Scientist: The target is glia maturation factor, with this sequence: MSSALVVCEVDDGLQEKLKKFRFRKETSNAAILMKIDMQKQLVVLEEEYEDISLDELREELPERQPRYIVYSYKLTHGDGRVSYPLCFIFCSPVGCKPEQQMMYAGSKNRLVQSAELTKIFEVRNPDDLTEDWLKQKLSFFR

The starting minibinder is: EEEDESEEERLRRLRRRFRRLFIRLFRQGGEEGLSEEDWEFFEEIFEDALEYYDENGESLEEFLEEQ

Predicted starting complex, target first:
Amino acid sequence: MSSALVVCEVDDGLQEKLKKFRFRKETSNAAILMKIDMQKQLVVLEEEYEDISLDELREELPERQPRYIVYSYKLTHGDGRVSYPLCFIFCSPVGCKPEQQMMYAGSKNRLVQSAELTKIFEVRNPDDLTEDWLKQKLSFFR
Amino acid sequence: EEEDESEEERLRRLRRRFRRLFIRLFRQGGEEGLSEEDWEFFEEIFEDALEYYDENGESLEEFLEEQ
């Protein structure tokens, strides 16, 4: 593949999906899984999930390939209140090709800006992508 | 000695070049600056790259020269 790394644009269809995802009625955990199409140099939709736990989502992630995730997490607060924070998760497993890791890392912020997301988290080991991990990360937001 | 670059000197040189690539991509993405988390990630992927190229018998130096 090309040796020249670039920042990827966001596919128009994906932008529309992300916009609709922000305005959906929330009743369950939901996710959008995204990848970079290295040939088109474009961030594209891989899959949508209307009801999926983080445990189930981990099983959908490829070995040794990065992915971006937007996860709507049904969060029960200490006082019993329920909310649905939108979490952007960049998963970059050990053992990925450096070209992919760099393109995903460099393209992350354009995607985040396009999706207008504010809760951005990174994970290197998919086994660490757990509900407890996410709750801990969310504890730093008010 | 001076003819043989120390491992520490080689890693500093490679890190500098890898860092320039990383910064270039972030600037292309419209980033004003990199967060502490971005730099922590940089360190991790630099270590990954060293291991990846070594395990696959490839040259990180050659890859960086192409960038």

Colleague: Binding has not been measured; all structures and outcomes here are computed predictions.

Scientist: How does the first candidate, L21W/E37R, fare?

Colleague: It scores below the starting design, which stays the running best. In binder helix 1, Trp21 keeps leucine's contact with target Met102 and also reaches Leu5. In helix 2, Arg37 forms a salt bridge with target Glu122, which glutamate only grazed. Binder Arg24 loses its hydrogen bond to the target's Leu5 backbone, but the contacts don't clearly explain the decline.

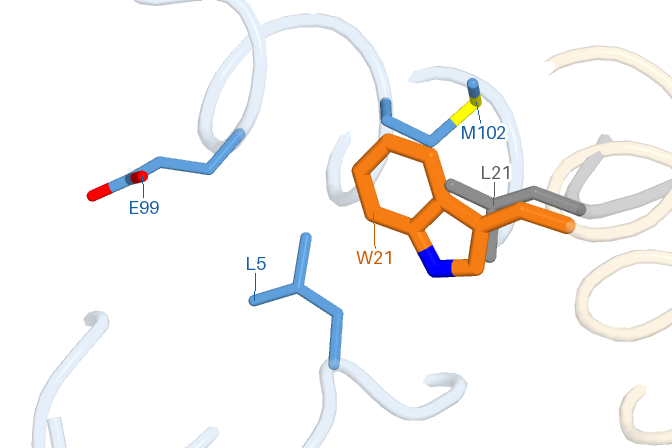
L21W near target Leu5, Glu99 and Met102, with the old side chain gray, the new one orange and target residues blue. Throughout, dashed lines are the polar contacts of just the one model drawn; the text follows the consensus of the predictions, so the two can differ.

Scientist: What about G29E, in helix 1?

Colleague: Predicted binding is weaker. Glycine hardly touches the target, whereas glutamate makes a salt bridge with target Arg110. However, binder Gln28 loses its backbone hydrogen bond to that arginine, and binder Glu31 lets go of target Asn109. The added side chain may disturb its neighbors.

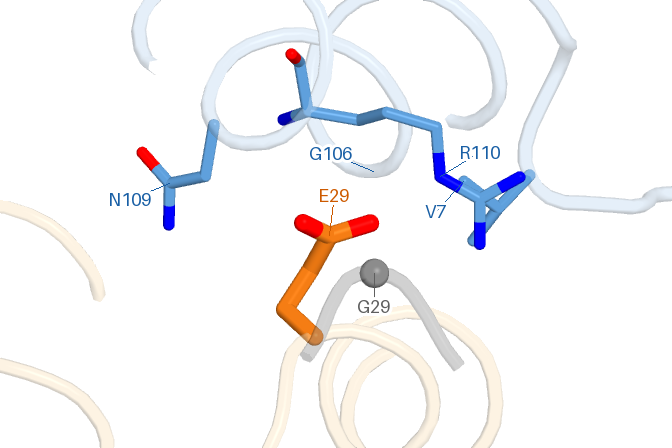
G29E beside target Val7, Asn109 and Arg110.

Scientist: And A49W/F63K, in helices 2 and 3?

Colleague: That pair is predicted to bind worse. Trp49 adds target Met102 to alanine's contact with Pro98, while Lys63 gives up phenylalanine's packing against target Glu99. Binder Leu21, Arg24 and Gln28 also lose contacts. Either mutation could be responsible.

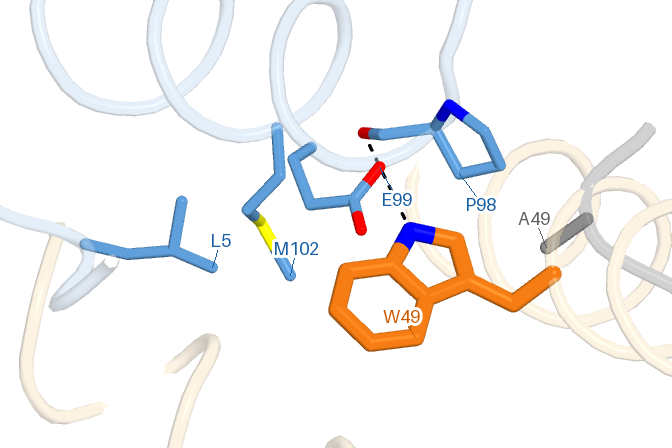
A49W with target Pro98, Glu99 and Met102.

Scientist: What happens with F26Y/A49I?

Colleague: It scores below the running best. Phe26, in binder helix 1, lies against target Ala105 and Gly106, but tyrosine meets Asn109 instead. Ile49 touches target Pro98 and Met102, as tryptophan does. Bulk at 49 may be unwelcome, though neither candidate isolates it.

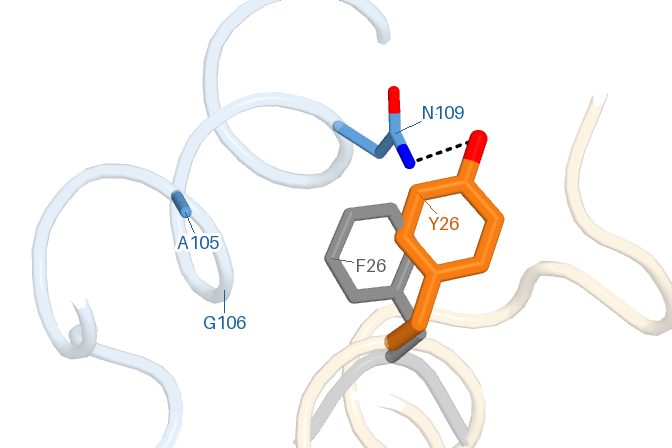
F26Y near target Ala105, Gly106 and Asn109.

Scientist: How does Q28E/G29E compare?

Colleague: It is predicted to bind worse. Binder residue 28 loses its hold on target Val7 and Arg110, and Glu29 takes up contacts with both, plus Asn109. Binder Glu31 again parts from target Asn109, suggesting that glutamate at 29 displaces a useful contact.

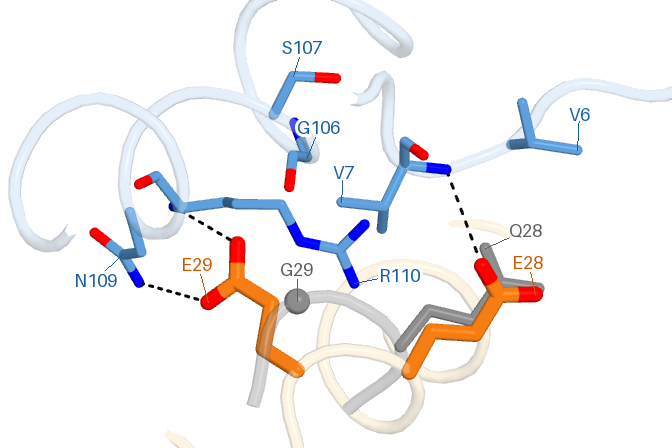
Q28E/G29E with target Val7, Asn109 and Arg110.

Scientist: What does L21V do?

Colleague: Predicted binding is about the same, so leucine stays. Valine still reaches target Met102, and binder Phe63 gains a contact with target Leu5. A smaller hydrophobic side chain seems sufficient here.

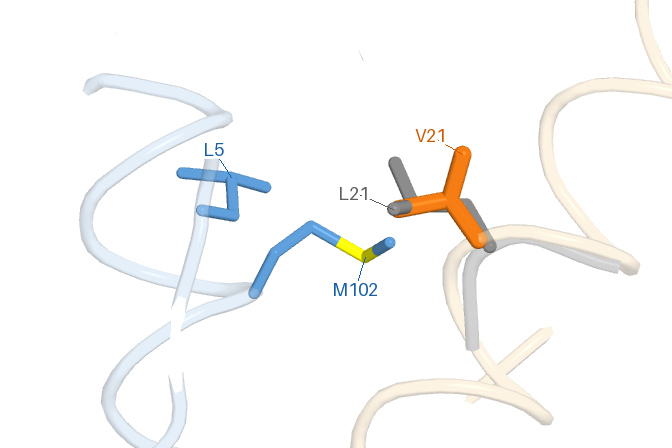
L21V beside target Leu5 and Met102.

Scientist: And Q67S, at the binder's C-terminus?

Colleague: It scores about level with the running best and isn't kept. Serine loses glutamine's hydrogen bond to the target's Leu5 backbone, while binder Leu21 and Phe63 gain packing against that leucine. Perhaps the bond matters little, or the packing compensates.

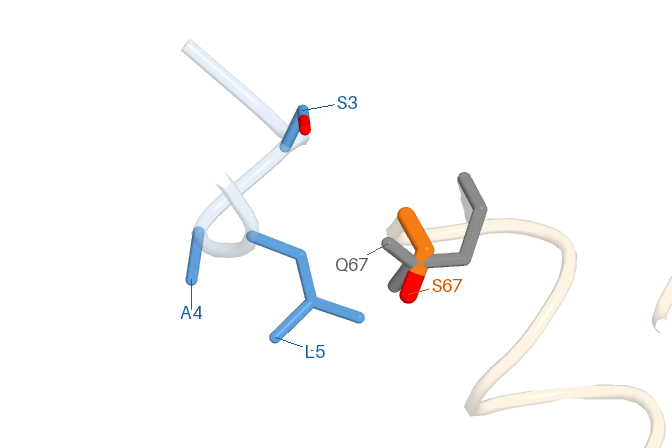
Q67S near target Ser3, Ala4 and Leu5.

Scientist: What about F22D, in helix 1?

Colleague: Predicted binding is far weaker. Phe22 rests against target Met102, and with aspartate there the binder can't be placed reliably, so its new contacts are unknown. The likely cost is trading an aromatic ring for a charge beside a nonpolar side chain.

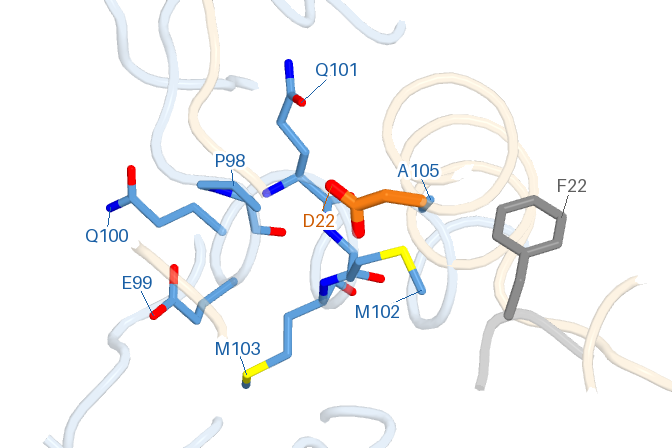
F22D, overlaid on the earlier design's pose, near target Pro98, Met102 and Ala105.

Scientist: How does L25A/F63Y turn out?

Colleague: This candidate scores below the running best. Leu25, in binder helix 1, spans target Leu5, Val6 and Met102, while alanine reaches only Leu5. Hydrogen bonds to the backbone of target Leu5 and Val7 also disappear. Tyr63 preserves the contact with target Glu99, so shortening residue 25 is the likelier cause, though unproven.

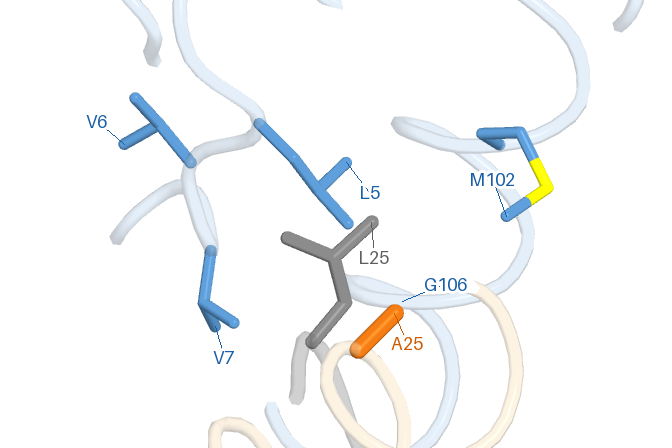
L25A with target Leu5, Val6 and Met102.

Scientist: And E1N/F18Y?

Colleague: It is predicted to bind better and becomes the running best, with both mutations carried forward. Binder residue 1 has no steady target contact in either form, and Tyr18, in helix 1, leans on target Met102 as phenylalanine does. The contacts don't explain the gain.

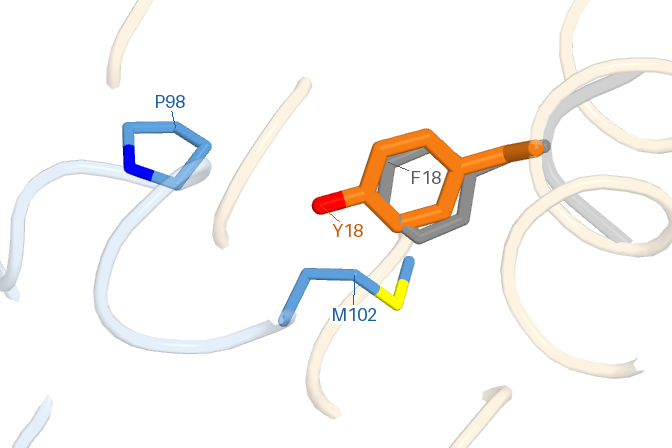
F18Y beside target Pro98 and Met102.

Scientist: What comes of L25T/Y52F?

Colleague: It scores far below the running best. Leu25 here contacts target Leu5, Val6, Val7 and Met102, but the smaller, more polar threonine only skims that surface, and binder Arg24 and Gln28 lose contacts too. In helix 2, Phe52 keeps tyrosine's packing against target Cys96, Lys97 and Pro98. That points toward position 25 again, without isolating it.

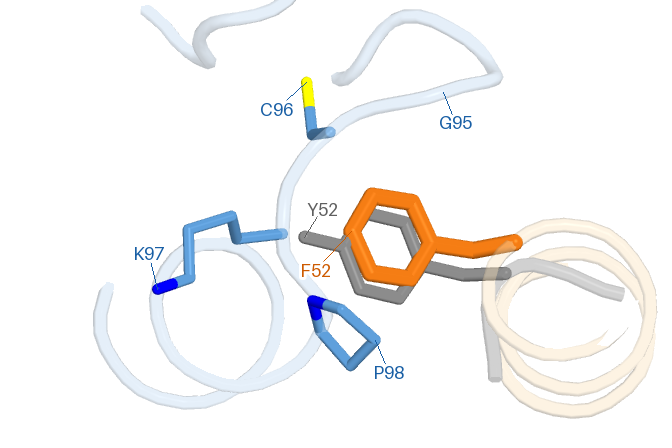
Y52F near target Cys96, Lys97 and Pro98.

Scientist: What about E31V, in the loop after helix 1?

Colleague: Predicted binding is stronger, and Val31 joins the running best. Valine can't make glutamate's hydrogen bond to target Asn109, but still packs against it, and the backbone of binder Gly29 now bonds to that asparagine. A compact, uncharged side chain may let this turn settle against the target helix.

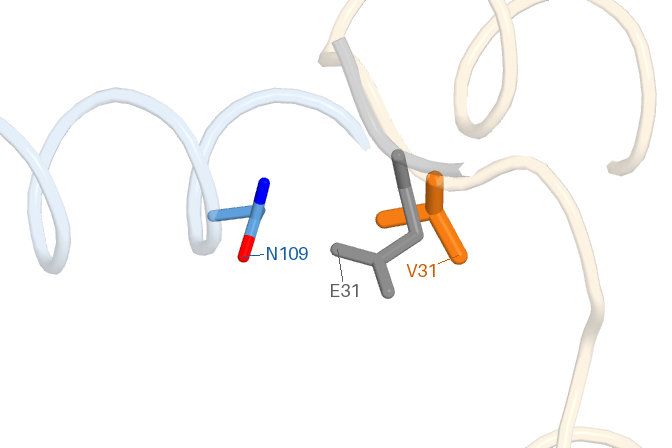
E31V beside target Asn109.

Scientist: How does Y52T/Q67W do?

Colleague: It is predicted to bind much worse. Thr52 loses the ring's packing across target Cys96, Lys97 and Pro98, and binder Ile45 comes off target Met102. Trp67 swaps the hydrogen bond to target Leu5 for packing. Since serine at 67 loses that bond harmlessly, I suspect the missing ring at 52, though tryptophan's bulk could contribute.

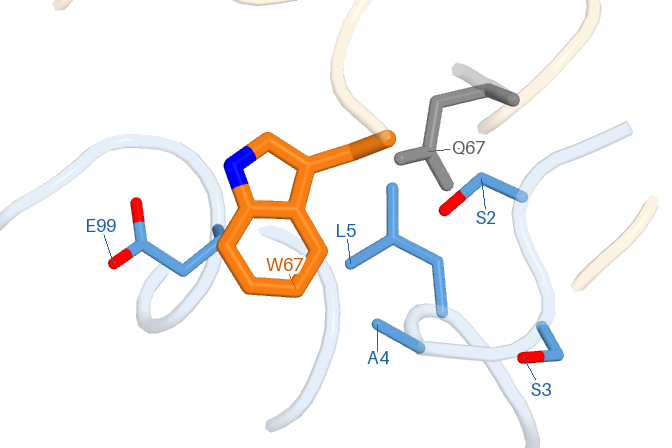
Q67W near target Ser3, Ala4, Leu5 and Glu99.

Scientist: And L21A/Y52E?

Colleague: Predicted binding is weaker than for the running best. Ala21 scarcely reaches leucine's partner, target Met102. Glu52 leaves tyrosine's patch to touch target Gly95 and form a salt bridge with Arg64. That charge pair apparently can't offset the packing lost at the two positions.

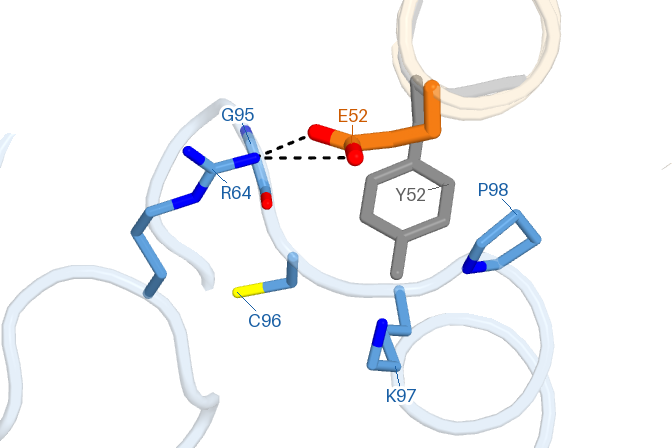
Y52E with target Arg64, Gly95 and Pro98.

Scientist: What happens with G33E/Y53F?

Colleague: It scores above the running best, so both mutations are kept. Binder loop residue 33 makes no lasting target contact before or after, and Phe53, in helix 2, sits against target Pro98 just as tyrosine does. The contacts offer no clear reason. Binder Arg24 even loses its hydrogen bond to target Leu5, so that bond seems dispensable.

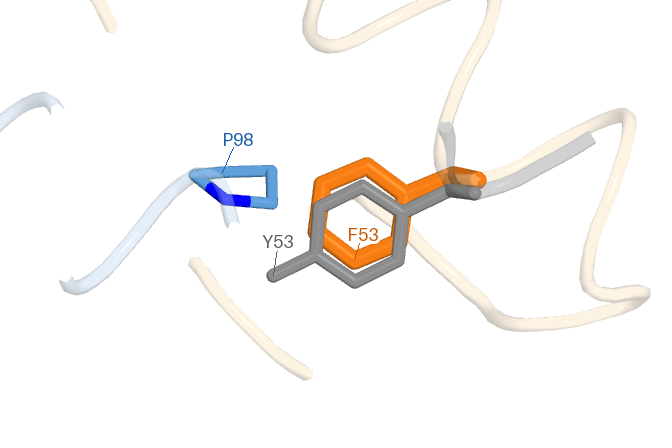
Y53F beside target Pro98.

Scientist: What does Q28E do alone?

Colleague: Predicted binding is essentially unchanged, and glutamine stays. Glutamate loses the hydrogen bond to target Val7 but still packs there and keeps its backbone bond to target Arg110, while binder Arg24 regains its bond to target Leu5. This suggests G29E drives the decline in Q28E/G29E, although the background differs.

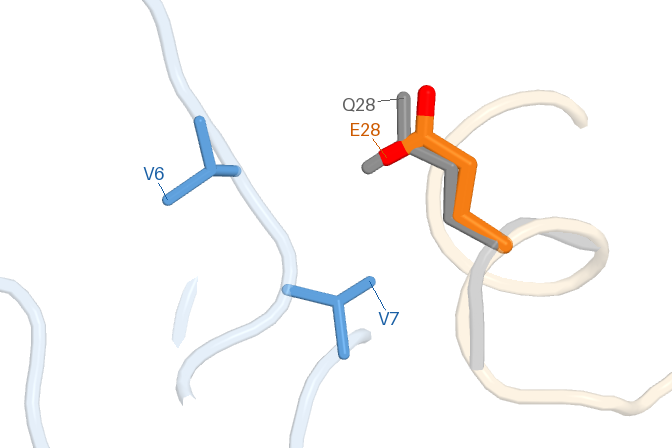
Q28E near target Val6 and Val7.

Scientist: And E66Q, in helix 3?

Colleague: It scores about the same and isn't adopted. Glutamate only brushes target Ser3 and Ala4, whereas glutamine hydrogen-bonds to target Ser2. A bond so near the chain's end, where flexibility is common, may be worth little.

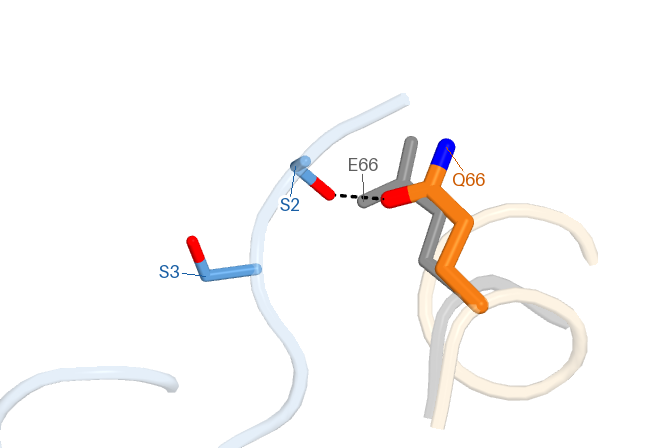
E66Q beside target Ser2 and Ser3.

Scientist: Which design is best overall?

Colleague: The one carrying E1N/F18Y/E31V/G33E/Y53F, which is predicted to bind far better than the start and has a confidently modelled interface: NEEDESEEERLRRLRRRYRRLFIRLFRQGGVEELSEEDWEFFEEIFEDALEYFDENGESLEEFLEEQ

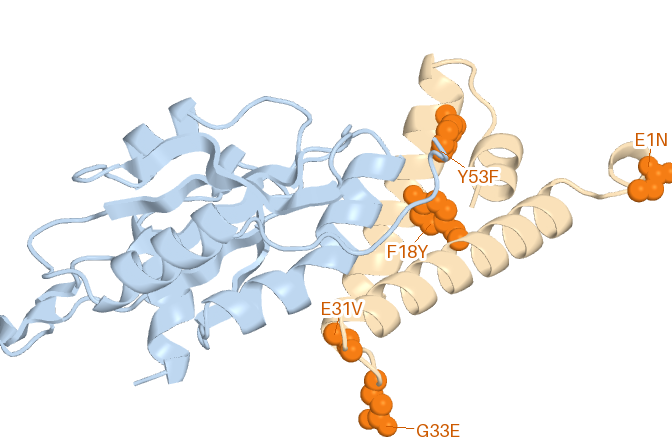
The final complex, with the target pale blue, the binder pale orange and the side chains of E1N/F18Y/E31V/G33E/Y53F as orange spheres.

Scientist: So what does this target want from a binder?

Colleague: The predictions favor hydrophobic cover for target Met102, supplied by aromatic rings at binder positions 18 and 22, leucine or valine at 21, and a leucine at 25 that also reaches target Leu5 and Val6. Around target Pro98, they favor rings at binder 52 and 53 with a small residue at 49. Binder Phe26 fits over target Ala105 and Gly106, while binder Gly29 and Val31 suit target Asn109.

Binder Phe41 contacts target Phe90, Ser92, Ala105 and Arg124, and binder Glu44 and Asp48 form salt bridges with that arginine, though no candidate tests these positions.

The predictions argue against aspartate at binder 22 and glutamate at 29. Less certainly, because those mutations come in pairs, they also disfavor shrinking 25, removing the ring at 52 and enlarging 49. Throughout, they favor preserving existing packing over adding new salt bridges.